# Mutational analysis of a minibinder against a Rhodococcus DUF3263 protein

The target was a DUF3263 domain-containing protein from Rhodococcus.

Target sequence: MTKDELAMLDFAVKWAPFGGGDEHILPEFGVFPAVFYRRLQRLLTRHPSVNDSVRRRLDELCTVKLTPARPDRRRSHSRVPTMH

Starting binder sequence: GRLRHSSAREEVRALLRLLDDNFDRQSDRFYRFVKREQRKHARVHREYMEVMASGDASSEERRRAERRKYRILLEQYARALEILLEDEAARAAA

In silico complex, binder last:
Amino acid sequence: MTKDELAMLDFAVKWAPFGGGDEHILPEFGVFPAVFYRRLQRLLTRHPSVNDSVRRRLDELCTVKLTPARPDRRRSHSRVPTMH
Amino acid sequence: GRLRHSSAREEVRALLRLLDDNFDRQSDRFYRFVKREQRKHARVHREYMEVMASGDASSEERRRAERRKYRILLEQYARALEILLEDEAARAAA
Repeated sequence: MTKDELAMLDFAVKWAPFGGGDEHILPEFGVFPAVFYRRLQRLLTRHPSVNDSVRRRLDELCTVKLTPARPDRRRSHSRVPTMH
Repeated sequence: GRLRHSSAREEVRALLRLLDDNFDRQSDRFYRFVKREQRKHARVHREYMEVMASGDASSEERRRAERRKYRILLEQYARALEILLEDEAARAAA
């Protein structure tokens, strides 16, 4: 497990009891929360040796955070303007 | 005003949801802003995280660290949203 992966895991474990540290992800990692949680989800898949209770907690957190809120809204100006 | 002392946190989280919904439209300008802000405020961010993790920090120390950090976060996320909206408007005009 790389140093960057350990930092992500430690951050997620620390903030999971508070519903995640989403507002601090940008200053800590330079990415937005959706990118962080996708990377965290992949990290958990790549490292099956992660403690099972930690894995369950973080998998649940990633699922909550990656559930789409509504990417298509703003009607004539969806989040992907080229689609309209 | 202390009636809305948690409102900065709520505003940051609302802006964050808007930004997260649009994250796949990163321009070079937006990316450079994000990286610059990360570097510019790295020390303040680390000090905040240390205070929040400390068992010895007083309630007043925690509140002071929170106010300082959340003022910065609000400014950062408000500016990031402006950049996204400007980039969206520029793309729509093309």

All structures and binding outcomes below were computed rather than measured.

## 1. Q38R/M49E

In binder helix 2, Q38 packed against target P27 and hydrogen-bonded to the backbone of target E28, while M49 lay against target W15. Under Q38R/M49E, predicted binding was worse than for the starting binder, which remained the parent. No reliable pose emerged. A carboxylate may have been a poor substitute for methionine beside tryptophan, although the two mutations were not separated.

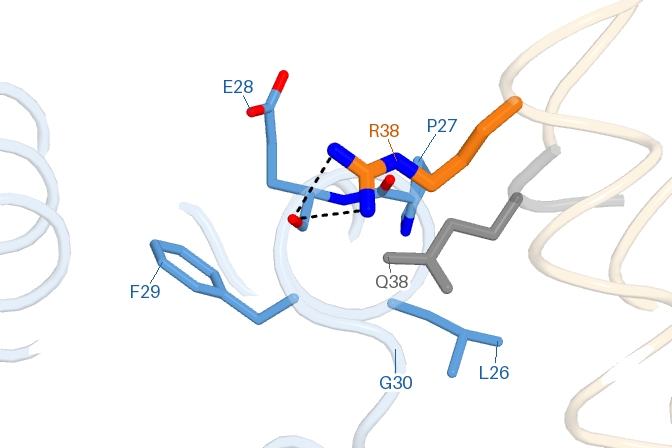
Q38R beside target L26 through G30, with the old side chain gray, the new one orange and target residues blue. Here and below, any dashes link polar atoms that lie close in one sampled model; the text counts only contacts that most of the models share.

## 2. N22D/L73E

Binder N22 in helix 1 had no stable target contact, and L73 in helix 3 packed against target E23 and P27. In this binder, N22D/L73E reduced predicted binding, and the parent was kept. The complex could not be modelled with confidence. L73E put a negative charge near target E23, making repulsion a plausible cause.

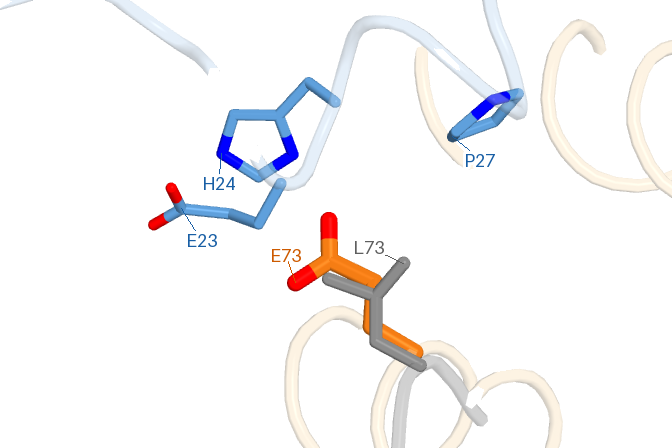
L73E, overlaid on the parent's pose, with target E23, H24 and P27.

## 3. D24E/R91I

Neither binder D24 in helix 1 nor R91 in helix 3 touched the target consistently. The binder bearing D24E/R91I was predicted to stick to the target worse than the parent and was dropped. Its placement was uncertain, and the contacts offered no explanation.

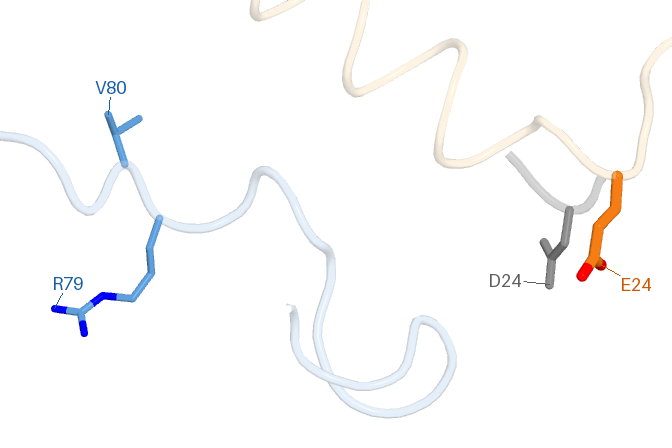
D24E with target R79 and V80.

## 4. R13K/Y48Q

Binder R13 in helix 1 formed a salt bridge with target E23, and Y48 in helix 2 packed against target H24. The R13K/Y48Q mutant was expected to bind less avidly than the parent and was not retained. It had no dependable pose. Lysine kept the charge but lacked arginine's forked hydrogen-bonding group, and glutamine lacked the aromatic ring; either loss could have mattered.

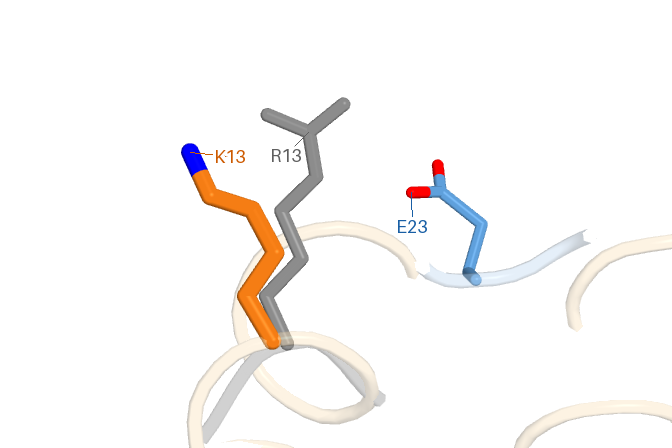
R13K, overlaid on the parent's pose, with target E23.

## 5. D24E/H45F

Binder D24 had no lasting target contact, whereas H45 in helix 2 packed against target H24, P27 and E28 and hydrogen-bonded to E28. Applied to this binder, D24E/H45F was predicted to be roughly neutral for binding, so the parent stayed.

In a shifted pose, binder F45 packed only against target H24, and binder E24 grazed target F32. Binder D20, F30 and Y31 gained packing on target F32, L26 and G30, respectively, while binder L16, V34 and Y48 lost it on target P33, G30 and H24. The gains may have offset these losses and the missing hydrogen bond.

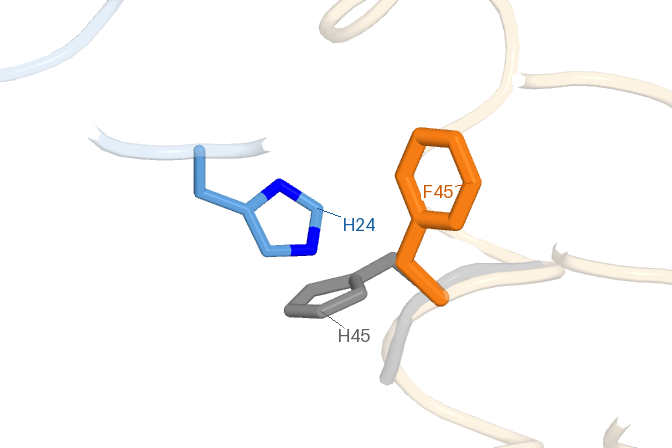
H45F with target H24, the old binder overlaid on the new pose.

## 6. F23I/K35Y

Binder F23 in helix 1 packed against target F32, A34 and R38, and K35 in helix 2 only brushed target F29 and G30. When F23I/K35Y was introduced, the predicted complex was weaker, and the pair was discarded. No convincing pose was found. The shorter, branched isoleucine may not have covered the same surface as phenylalanine, though K35Y could also have contributed.

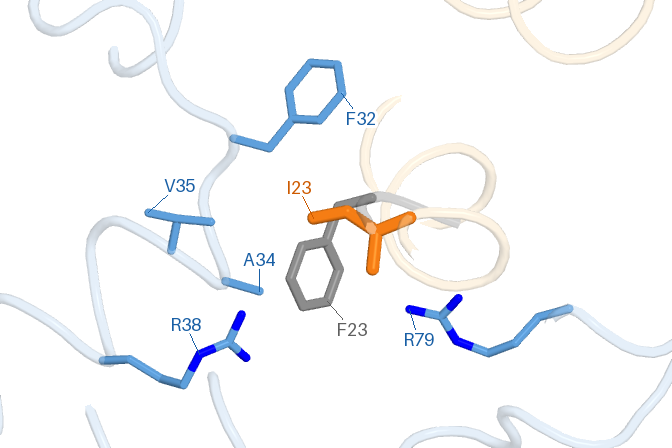
F23I, overlaid on the parent's pose, with target F32, A34, V35, R38 and R79.

## 7. L19K/F23Y

Binder L19 and F23, a turn apart in helix 1, both packed against target F32, with F23 also reaching target A34 and R38. Under L19K/F23Y, modelled binding was worse, and the parent was retained. The binding geometry was unresolved. Both mutations added polar groups, which probably suited the nonpolar ring of target F32 poorly.

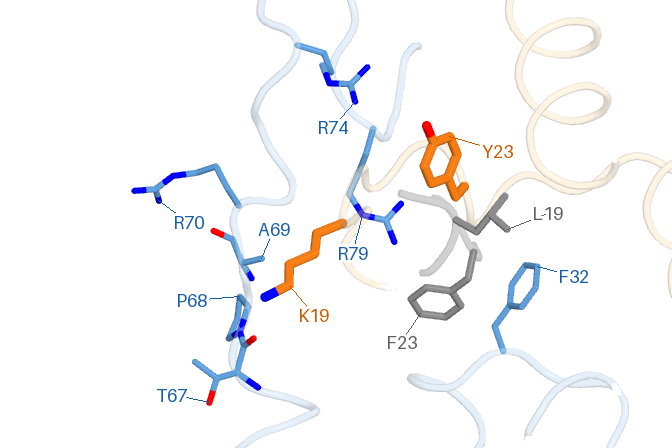
L19K/F23Y, overlaid on the parent's pose, with target F32, T67 through R70, R74 and R79.

## 8. D24Q/H45N

Binder D24 lay outside the stable contacts, while H45 rested on target H24, P27 and E28 and hydrogen-bonded to the last. D24Q/H45N reduced predicted binding and was not carried forward. No trustworthy pose resulted. Given the phenylalanine tolerated in design 5, a ring at binder position 45 may have mattered more than hydrogen bonding, although the mutation at position 24 also differed.

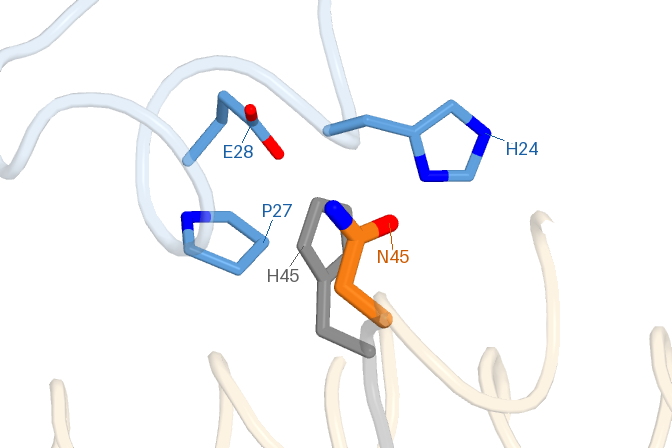
H45N, overlaid on the parent's pose, with target H24, P27 and E28.

## 9. M49I/Y77K

Binder M49 packed against target W15. Y77 in binder helix 3 hydrogen-bonded to the backbone of target E23 and packed against target L26. The binder bearing M49I/Y77K was predicted to stick less well than the parent, which was kept. It could not be placed reliably. Lysine probably could not reproduce tyrosine's combined packing and hydrogen bond, and isoleucine may have fitted target W15 less well than flexible methionine.

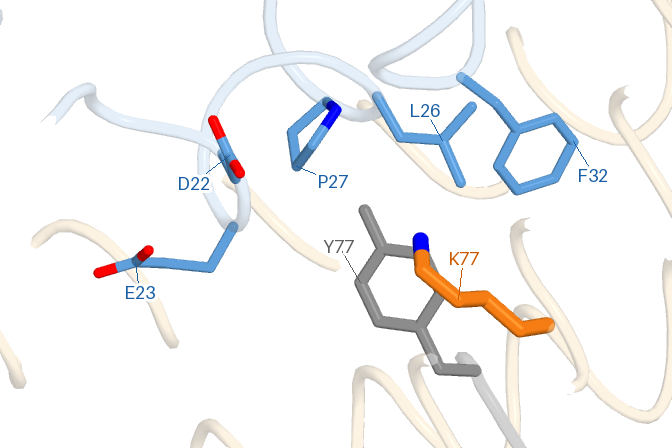
Y77K with target D22, E23, L26, P27 and F32.

## 10. N22S/A53Q

Binder N22 had no persistent target contact, and A53 in helix 2 lightly touched target K14. The N22S/A53Q mutant was expected to bind about as well as the parent and did not replace it. The pose shifted, with binder Q53 packing against target K14 and binder S22 still making no stable contact. Packing against a flexible lysine apparently added little.

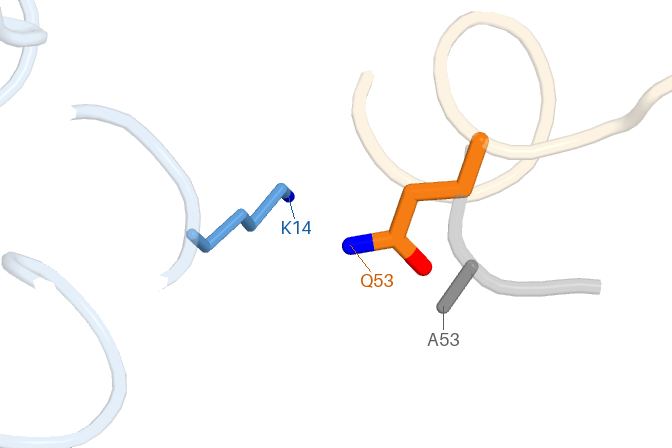
A53Q with target K14.

## 11. Q38R/Q76Y

Binder Q38 contacted target P27 and the backbone of target E28, while Q76 in helix 3 made no regular contact. Q38R/Q76Y was predicted to be beneficial for binding, and this design became the parent.

Binder Y76 packed against target L26 and P27, whereas binder R38 only skimmed target P27 and E28. As the pose shifted, binder V12 and K69 gained packing on target E23 and H24, respectively, and binder Y48 and L73 lost it on target H24 and P27. An aromatic ring over nonpolar leucine and proline was a plausible source of the gain, but neither mutation was tested alone.

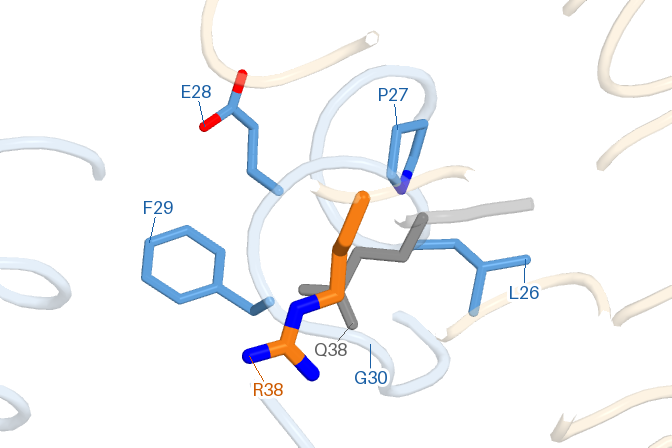
Q38R with target L26 through G30.

## 12. L19R/R38L

Binder L19 packed against target F32, and R38 lay in light contact with target P27 and E28. When L19R/R38L was introduced, the predicted complex was far weaker, and the design 11 parent was kept. No reliable pose was obtained. As in design 7, a charge at binder position 19 may have disrupted nonpolar packing, while R38L removed a positive charge near acidic target E28.

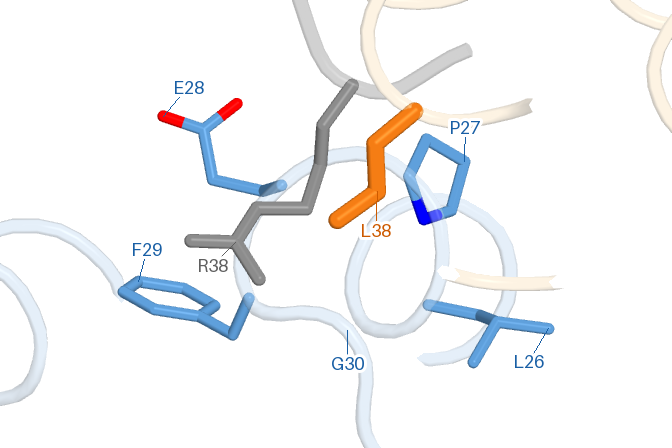
R38L with target L26 through G30.

## 13. L16Q/A42S

Binder L16 in helix 1 packed against target D22 and P33, and A42 in helix 2 had no stable contact. Under L16Q/A42S, predicted binding was worse, and neither mutation was kept.

The pose shifted, and binder Q16 only grazed target D22, E23 and P33. Binder S42 hydrogen-bonded to target E28, including through backbone, and binder D20, R38 and H45 gained packing on target F32, E28 and F11, respectively. These additions apparently did not make up for the lost leucine packing.

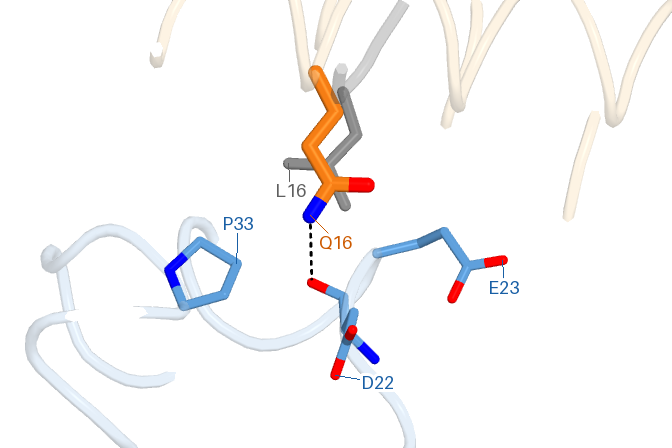
L16Q with target D22, E23 and P33.

## 14. Y70K/Y76V

In binder helix 3, Y70 packed against and hydrogen-bonded to target E23, and Y76 covered target L26 and P27. In this binder, Y70K/Y76V sharply reduced predicted binding, so the parent stayed. The complex was poorly defined. Losing both rings likely removed much of this helix's packing, which a lysine near target E23 did not appear to make up for.

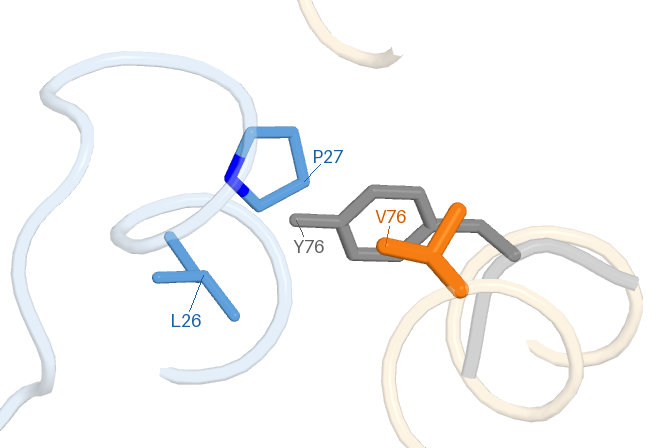
Y76V with target L26 and P27.

## 15. R9L/R38K

Binder R9 in helix 1 made slight contact with target E23, as did R38 with target P27 and E28. The binder bearing R9L/R38K was predicted to stick far worse than the parent and was set aside. It had no credible pose. Such light contacts did not explain so large a drop, though losing arginines near the target's glutamates may have contributed.

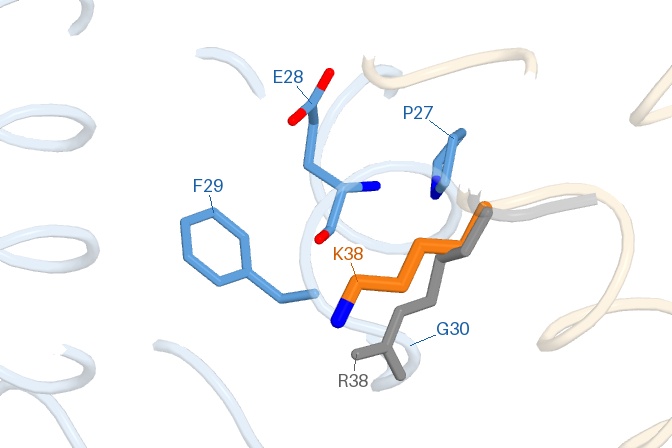
R38K, overlaid on the parent's pose, with target P27 through G30.

## 16. V12I/Y31L

Binder V12 in helix 1 packed against target E23, and Y31 in helix 2 had no consistent target contact. The V12I/Y31L mutant was expected to bind less avidly than the parent, which was retained. Its position on the target was uncertain. Crowding by isoleucine or loss of the aromatic ring was possible, but the contacts did not settle the cause.

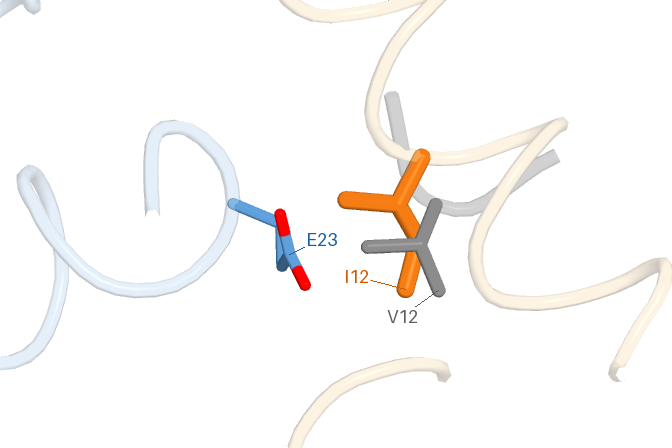
V12I with target E23.

## 17. V34T/R38Q

In binder helix 2, V34 packed against target G30, and R38 brushed target P27 and E28. V34T/R38Q was predicted to be strongly detrimental to binding and was dropped. No dependable pose was found. Threonine added a hydroxyl at a nonpolar contact, and glutamine restored the uncharged starting residue. Every replacement of binder R38 had accompanied a large predicted loss, suggesting a role for arginine, but each came with another mutation.

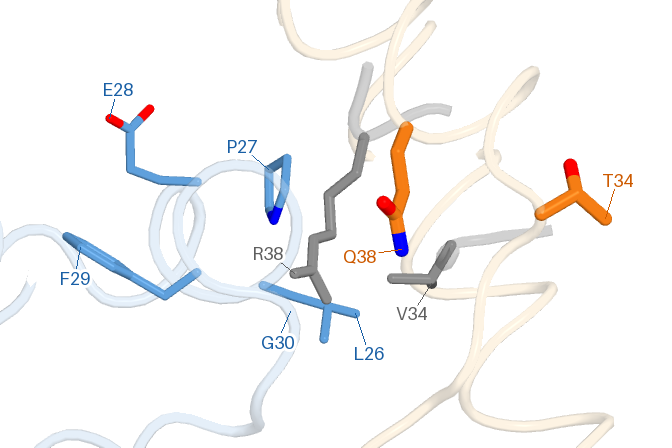
V34T/R38Q with target L26 through G30.

## 18. Q26L/Y31W

Binder Q26, in the loop between helices 1 and 2, touched target F32 only lightly, and Y31 had no stable contact. When Q26L/Y31W was introduced, the predicted complex was much tighter, and both mutations were kept.

Binder L26 and W31 both packed against target F32. Binder D20, R38 and Y48 also gained packing on target F32, E28 and H24, respectively. Enclosing the target's phenylalanine with more nonpolar surface likely drove the gain, although the share of each mutation was unknown.

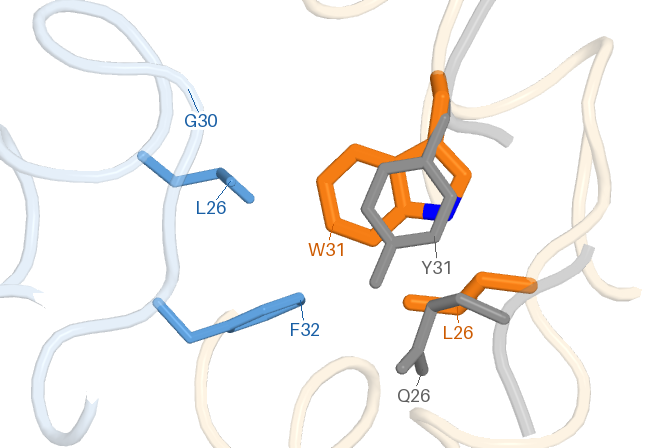
Q26L/Y31W with target L26, G30 and F32.

## Final design and interface preferences

Design 18 was the best overall, carrying Q26L/Y31W/Q38R/Q76Y. It was predicted to bind far better than the starting binder, with a confidently modelled interface.

Final binder sequence: GRLRHSSAREEVRALLRLLDDNFDRLSDRFWRFVKRERRKHARVHREYMEVMASGDASSEERRRAERRKYRILLEYYARALEILLEDEAARAAA

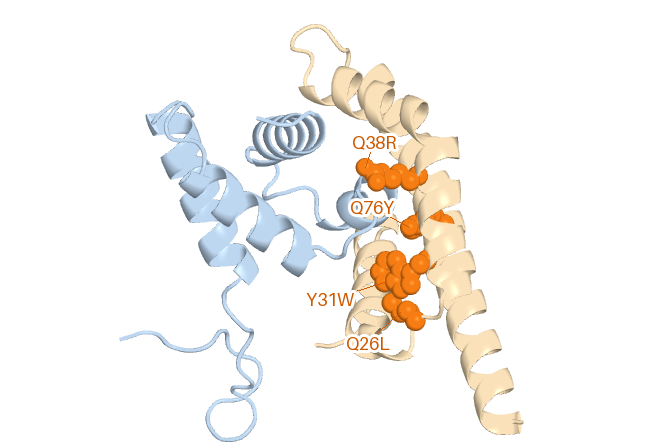
The final complex, with the target pale blue, the binder pale orange and side chains differing from the start as orange spheres.

The predictions favored a largely hydrophobic enclosure of target F32, formed by binder L16, L19, F23, L26 and W31, with D20 also in contact. They also favored nonpolar packing on target L26, P27 and G30, supplied by binder V34, Y76 and Y77.

The target's acidic residues were best matched by arginine and tyrosine. Binder R9 and R13 formed salt bridges with target E23, and binder Y70 and Y77 hydrogen-bonded to that residue, the latter to its backbone. Binder R38 hydrogen-bonded to the backbone of target E28, while a ring appeared preferable at binder position 45 nearby. Binder Y48, M49 and M52 extended the packing across target F11, K14, W15, F18 and H24.

The predictions disfavored designs with polar or charged replacements at binder positions 16, 19, 23, 34, 49 and 73, lysine in place of interface arginines, or loss of the interface tyrosines. Because mutations came in pairs, these position-specific preferences remained inferences.